The binder covered a glycine-rich, acidic turn between two strands, along with an adjacent hydrophobic patch, on a HIT domain-containing protein from Burkholderiales. All structures and binding effects here were predicted rather than measured, and could be mistaken.

Target sequence: MHMHIVPRYYVQSTEDHEFLRADGEGGVDYAPLIVNASPFTSPEAAADAVQDHCGGQGVVFRCYELEGS

Starting antibody Fv: VH: QVQLVQSGAEVKKPGASVKVSCKASGYTSTDDKMHWVRQAPGQGLEWMGRINPRKGDIKYAPRLQDRVTMTRDTSTSTVYMELSSLRSEDTAVYYCARGDTDTYEQYWGQGTTVTVSS VL: DVVMTQSPLSLPVTLGQPASISCKSSQSLRGDFGITYLHWFQQRPGQSPRRLIYKASNRDSGVPDRFSGSGSGTDFTLKISRVEAEDVGVYYCMQSAHYPFTFGQGTRLEIK

This is the structural model for those sequences.
Amino acid sequence: MHMHIVPRYYVQSTEDHEFLRADGEGGVDYAPLIVNASPFTSPEAAADAVQDHCGGQGVVFRCYELEGS
Amino acid sequence: QVQLVQSGAEVKKPGASVKVSCKASGYTSTDDKMHWVRQAPGQGLEWMGRINPRKGDIKYAPRLQDRVTMTRDTSTSTVYMELSSLRSEDTAVYYCARGDTDTYEQYWGQGTTVTVSS
Amino acid sequence: DVVMTQSPLSLPVTLGQPASISCKSSQSLRGDFGITYLHWFQQRPGQSPRRLIYKASNRDSGVPDRFSGSGSGTDFTLKISRVEAEDVGVYYCMQSAHYPFTFGQGTRLEIK
């Protein structure tokens, strides 16, 4: 197994400034801190989530994280 | 340590209502949802609904939504499930359950037996 | 509603031998973030249910490593590598991908 840096995408609502996270169910919840947010693995999925969960009022942050292959 | 303690067993007649309480003790996140699940004698598990104690939003199982009401009292860390217009088919053990988002652990109450008989 | 179908419904097993329980859903349980919302519960005789596995393959804290979950989409499996006497009870799969949440009908594990 080799560690490598991969992009991860986080969504923040511009309305209340909370981040999207998995709700432990099949839905979406919100967290005030990015450390508690859930990552999307593609920018397209993150952009869809802005439309679906933020009504278009959100921003996507790209972060780079270590992952083993 | 987190513990969920439910109110005691109840015997009710058809047409009555029952209100079961579930009190959380120990440290718990207010963001975790509280679920209600029931189990009729000798049967499997049926999800009844859940309440988000922080945001106050609720989801009910459609089969029960006309008869079930879930409420909360944040000052006592207690949630309630009320089932109205009771029928004999509502005889079951009623459980509350929640997860801890910080540890990903799940906790269940001890169960409350509700018996509906004429 | 999503139908969760378990097999077998009755599972007699010899102590120390492996056990395997299948769960099939009528719809995909893959939700947002690529997460699979399939969970496994154990209910020992006379006790409340206990979650063993969440999100298809993650063991809850305190669950022995002889329990493992696998699968994706609509087909899932719970395995016990070596059955112990304390494993007697009913096992349920449950989905939280679609409202209302639904359970499988249960698999009763017994020592023969």

Binder residues carry H: or L: for the heavy or light chain, and target residues have no prefix; numbering is sequential along each chain. At the start, L:Phe33 lay against Leu20, Arg21, Ala22, Ser38 and Phe40. L:Tyr37, L:Ser96, L:Phe101 and H:His35 met the turn at Gly24, Glu25 and Gly26, while H:Asp31 and H:Lys55 formed salt bridges with Arg21 and Asp29, respectively.

Trial 1. Once L:Y37K/L:F101T was in the sequence, predicted affinity was lower. L:Tyr37 had covered Gly24 through Gly26 and hydrogen-bonded to the Glu25 backbone, while L:Phe101 had rested on Glu25. The variant could not be placed reliably, but losing two aromatic rings probably left the turn poorly supported.

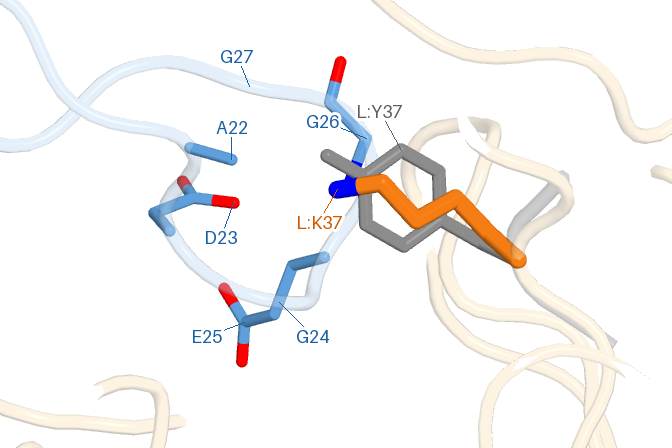
L:Y37K beside Ala22 through Gly27, with the old side chain gray, the new one orange and the target blue. In every panel, a dashed line is a polar contact in that particular model; a bond that most other predictions lack is treated as absent in the text.

Trial 2. Once H:K33H/H:R54H was introduced, the modelled interaction weakened. H:Lys33 had grazed Asp23, Glu25 and Asp29, and H:Arg54 had just reached Glu18 and Tyr30. The new contacts were uncertain, though shorter, mostly neutral histidines may have complemented this acidic surface less well.

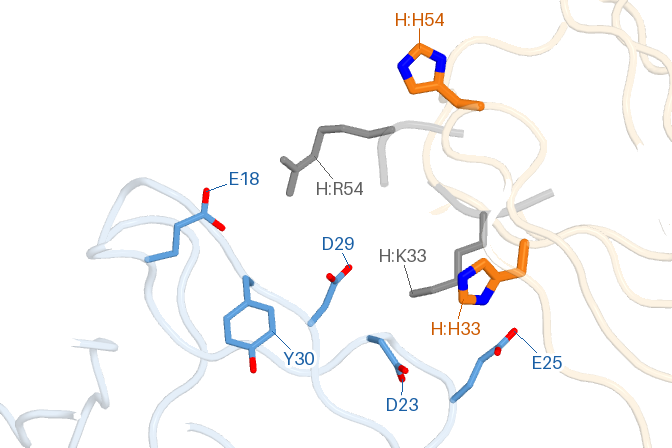
H:K33H/H:R54H with Glu18, Asp23, Glu25, Asp29 and Tyr30.

Trial 3. Against the target, the H:R54K/L:F33Y form was predicted to perform worse than the parent sequence. Lysine kept the charge of the peripheral H:Arg54, while tyrosine added a hydroxyl to the ring beside Leu20 and Phe40. Burying that polar group could have been costly, but no dependable structure emerged, and the two changes were not separated.

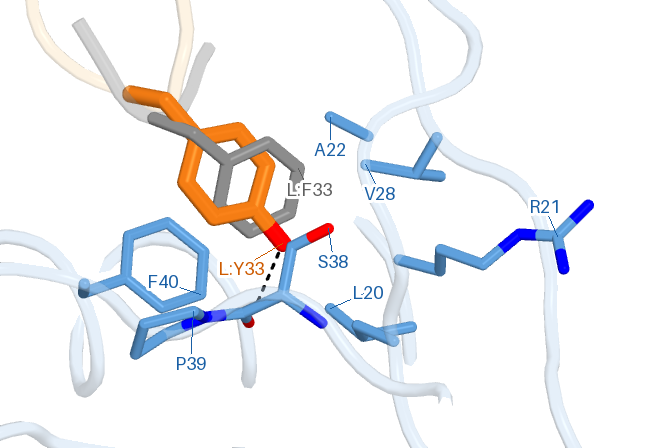
L:F33Y among Leu20, Arg21, Ala22, Ser38 and Phe40.

Trial 4. In silico, H:T101W/L:F33S/L:Y99N lowered affinity for the target. H:Thr101 had only brushed Arg21, as L:Tyr99 had Glu25, whereas L:Phe33 had filled the hydrophobic patch. A small, polar serine seemed unlikely to replace that packing, although the binding geometry was unresolved and any of the changes could have contributed.

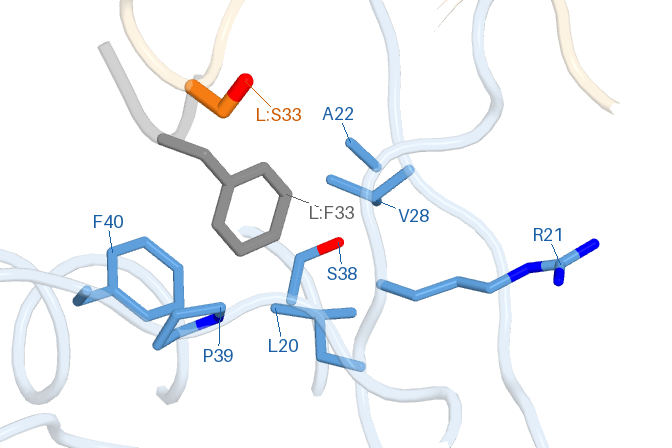
L:F33S facing Leu20 through Ala22 and Ser38 through Phe40.

Trial 5. With L:F33N/L:Y37T/L:S96K in the sequence, computed affinity was lower. The changes removed rings from both the patch and the turn, and put a long, charged side chain where the L:Ser96 backbone had bonded to Gly26. Lost packing and crowding were both plausible, with no trustworthy complex to distinguish them.

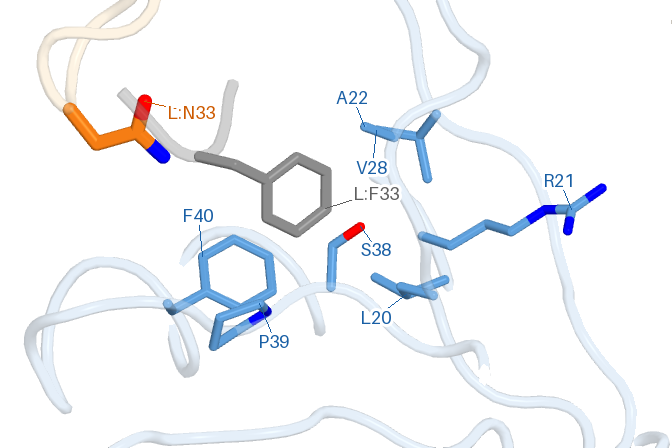
L:F33N, overlaid on the parent's pose, near Leu20, Arg21, Ala22 and Phe40.

Trial 6. Once L:Y37K/L:Y99N was introduced, the predicted interaction weakened. Both tyrosines had contacted Glu25, L:Tyr37 closely and L:Tyr99 marginally, and the placement of their replacements was unclear. A positive charge near the acidic turn apparently did not make up for the missing rings.

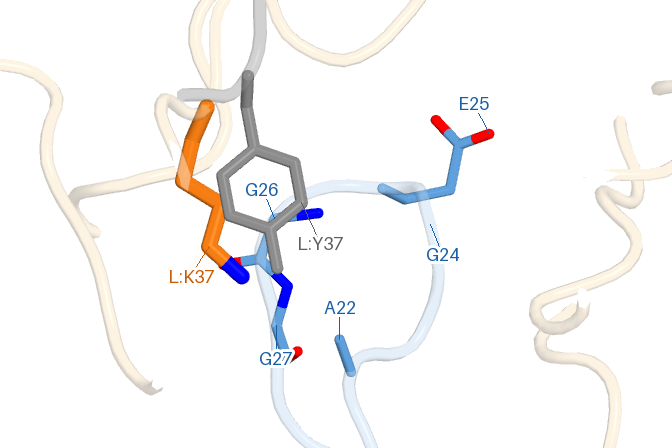
L:Y37K next to Ala22 and Gly24 through Gly27.

Trial 7. The H:K55N/H:T101L form performed better than the parent sequence in the prediction. H:Asn55 gave up the salt bridge to Asp29, and H:Leu101 skimmed Gly24 where threonine had skimmed Arg21. The binder shifted: H:Lys33 gained a salt bridge to Glu25 and a hydrogen bond to the Asp23 backbone, and H:Arg50 settled against Glu25. This closer hold on the turn seemed to outweigh the lost bridge. Both changes were carried forward.

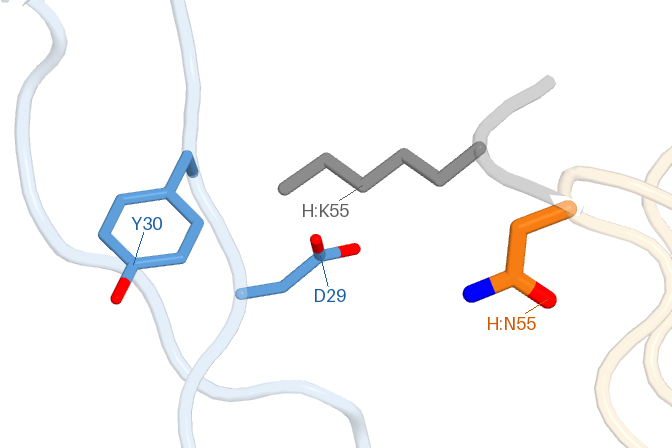
H:K55N with Asp29 and Tyr30.

Trial 8. In silico, H:S29F/L:Y37E lowered affinity sharply. H:Ser29 had made no lasting target contact, while L:Tyr37 had still covered the turn. The variant had no well-defined binding mode. Exchanging a ring for a carboxylate near Glu25 was a likely liability, though the bulkier H:Phe29 may also have mattered.

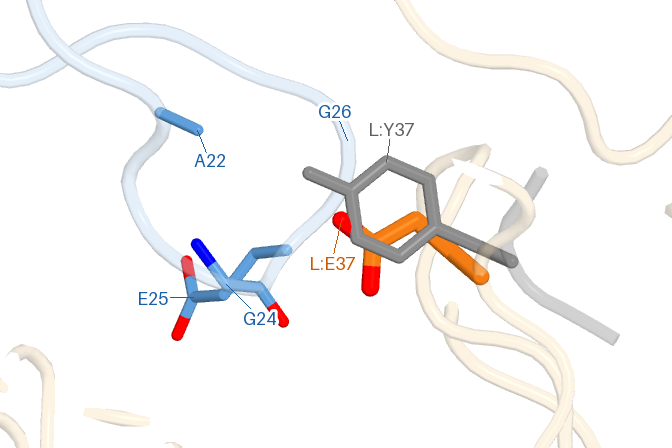
L:Y37E beside Ala22, Gly24, Glu25 and Gly26.

Trial 9. Once H:Y104I/H:Q106A/L:D32A was in the sequence, predicted affinity was higher. L:Asp32 had touched Val28 and hydrogen-bonded to His53; L:Ala32 instead lay against Gly27 and made a backbone-to-backbone hydrogen bond with Gly26. A small, neutral residue may have let the two backbones meet. Neither heavy-chain position contacted the target steadily before or after, and the H:Lys33 bridge to Glu25 was lost. All three changes were kept, their separate contributions unknown.

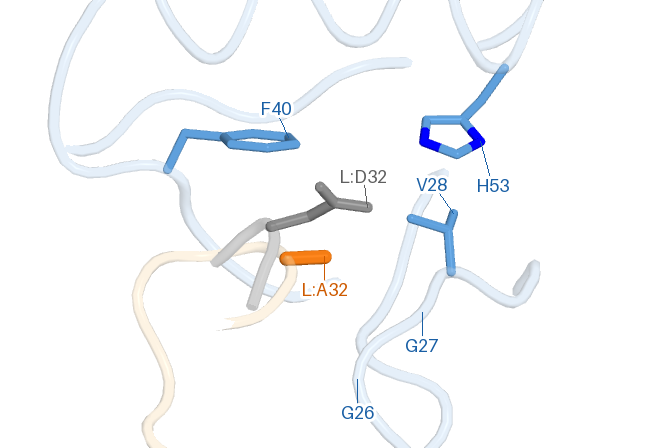
L:D32A with Gly26, Gly27, Val28, Phe40 and His53.

Trial 10. Once H:M34I/L:L29V was introduced, the computed interaction strengthened. These positions, in the first binding loop of each chain, held no steady target contact in either form, so contacts did not explain the gain. The beta-branched replacements might have adjusted the loops bearing H:Lys33 and L:Phe33. Both entered the parent sequence.

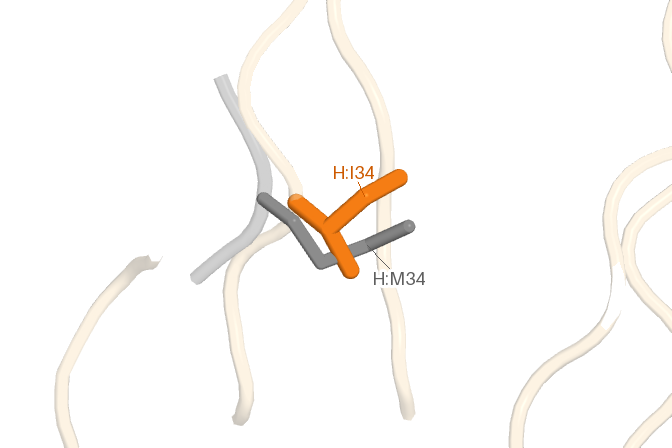
H:M34I, with no target residue near enough to draw.

Trial 11. Against the target, the L:Y99H form was predicted to outperform the parent sequence. L:Tyr99, in the third light-chain loop, had by then formed a hydrogen bond to Glu25. Histidine kept that bond and added packing against the same residue, and the H:Lys33 salt bridge returned. The smaller polar ring probably fitted better around the glutamate. The change was retained.

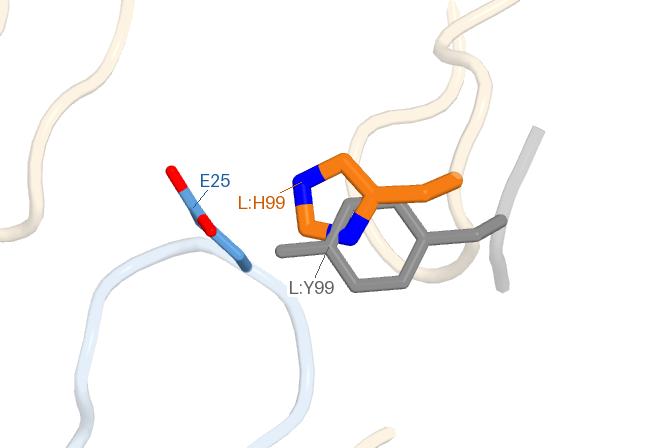
L:Y99H beside Glu25.

Trial 12. In silico, L:Y37E alone lowered affinity. Tyrosine had spanned Gly24 and Gly26, whereas glutamate reached only Gly24. L:Ser96 gained hydrogen bonds to both glycine backbones, and a close approach of like charges between H:Arg54 and Arg21 disappeared, yet these did not compensate. Glycines leave the backbone exposed, which likely favored a flat ring over a flexible acid.

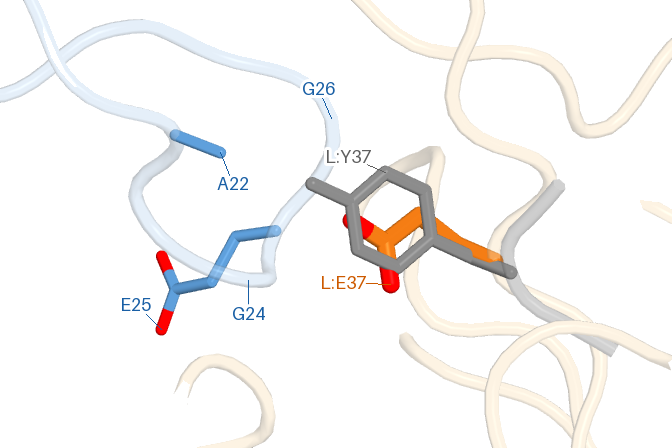
L:Y37E against Ala22 and the Gly24 to Gly26 turn.

Trial 13. With H:D57E/L:Y37E in the sequence, expected affinity was lower. L:Glu37 again lacked the Gly26 contact, although L:Ser96 bonded to the Gly24 backbone. Neither H:Asp57 nor H:Glu57 engaged the target, and lengthening that acid offered no evident rescue.

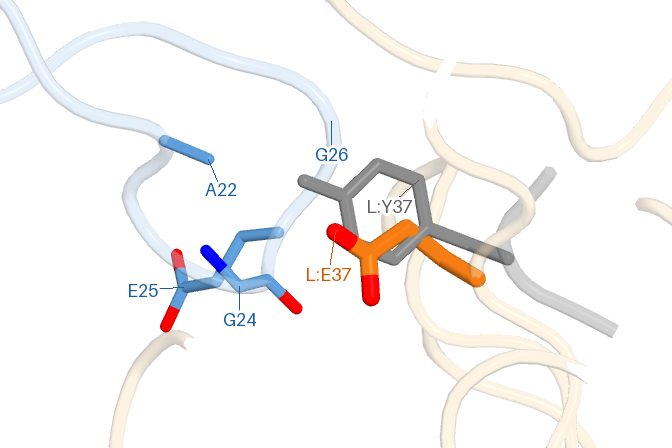
L:Y37E near Ala22, Gly24, Glu25 and Gly26.

Trial 14. Once H:E105M/L:Y37E was introduced, the modelled interaction weakened greatly. L:Glu37 retained only Gly24, and H:Lys33 lost its bridge to Glu25. Neither H:Glu105 nor its replacement had a stable target contact, so the larger drop than with L:Y37E alone suggested an indirect cost of the methionine.

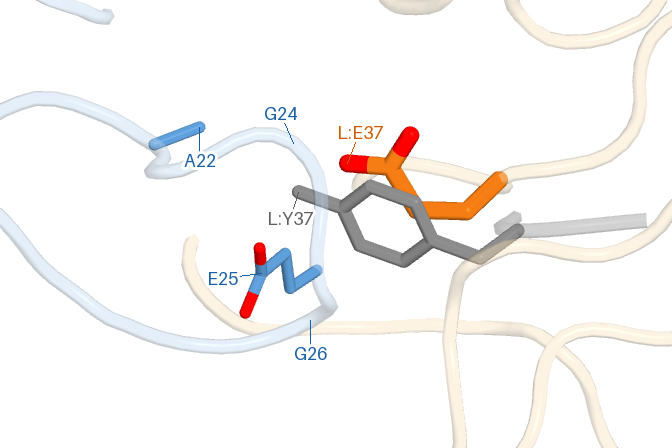
L:Y37E shown with Ala22 and Gly24 through Gly26.

Trial 15. The H:I58T/H:I104D/L:Y37E form was predicted to perform far worse than the parent sequence. L:Glu37 lost Gly24 and kept only a glancing contact with Gly26. Both heavy-chain sites stayed out of steady contact with the target; making them polar may have disturbed the binder's own packing.

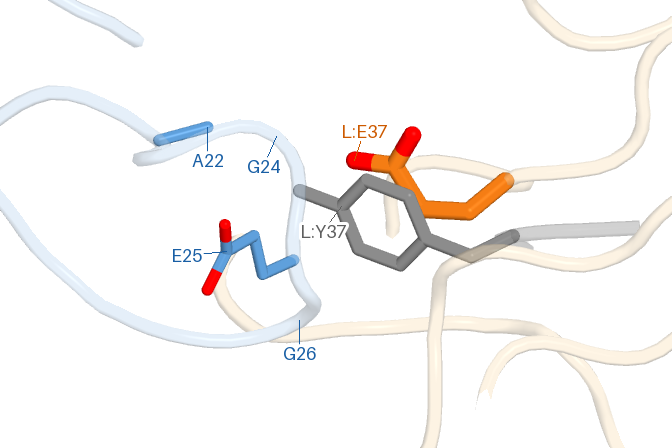
L:Y37E alongside Ala22, Gly24, Glu25 and Gly26.

Trial 16. In silico, H:I58T/L:Y37E lowered affinity steeply. L:Glu37 touched Gly24 but not Gly26, whose backbone bonded to that of L:Ser96. A large loss therefore did not require H:I104D. Comparison with L:Y37E alone implicated H:I58T, though neither residue at that site had target contacts to explain it.

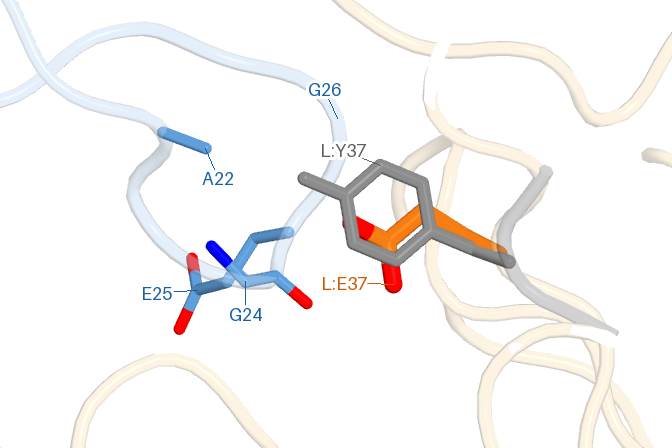
L:Y37E facing Ala22 and Gly24 through Gly26.

Trial 17. Once L:R30V was in the sequence, predicted affinity was essentially unchanged. Neither arginine nor valine at this first-loop site made a persistent target contact, consistent with a tolerant position. The change was not kept.

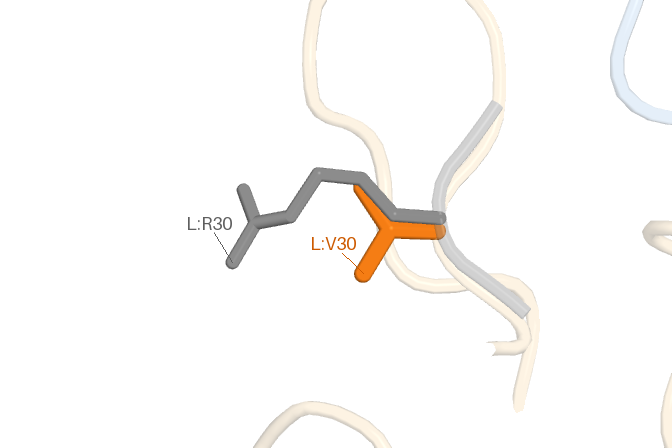
L:R30V, with no target residue within drawing range.

The best design was the one from trial 11, carrying H:M34I/H:K55N/H:T101L/H:Y104I/H:Q106A/L:L29V/L:D32A/L:Y99H. It was predicted to bind far better than the starting design, with moderate confidence in its interface.

Final sequence: VH: QVQLVQSGAEVKKPGASVKVSCKASGYTSTDDKIHWVRQAPGQGLEWMGRINPRNGDIKYAPRLQDRVTMTRDTSTSTVYMELSSLRSEDTAVYYCARGDLDTIEAYWGQGTTVTVSS VL: DVVMTQSPLSLPVTLGQPASISCKSSQSVRGAFGITYLHWFQQRPGQSPRRLIYKASNRDSGVPDRFSGSGSGTDFTLKISRVEAEDVGVYYCMQSAHHPFTFGQGTRLEIK

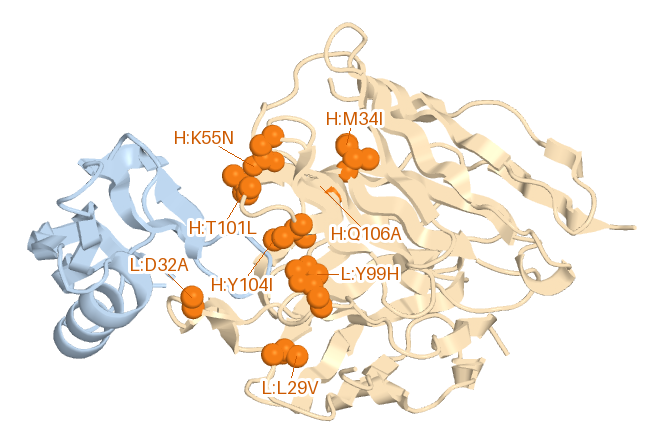
The final complex, with the target pale blue, the binder pale orange and side chains differing from the start as orange spheres.

Overall, the predictions favored surrounding Glu25 with positive charges at H:Lys33 and H:Arg50, a compact hydrogen-bonding ring at L:His99 and a hydrophobic ring at L:Phe101. They favored an aromatic face over the turn's glycines at L:Tyr37 and, on evidence from combined changes only, a small neutral residue at L:Ala32 and phenylalanine at L:Phe33 against Leu20 and Phe40. The bridge to Asp29 appeared dispensable, and H:Arg54 remained a possible source of repulsion near Arg21.

The clearest change to avoid was glutamate in place of L:Tyr37, and every variant that replaced that tyrosine or L:Phe33 was predicted to bind less well. Away from the contacts, the predictions favored H:Ile34 with L:Val29 and disfavored H:I58T and H:E105M, although those two were tested only alongside L:Y37E.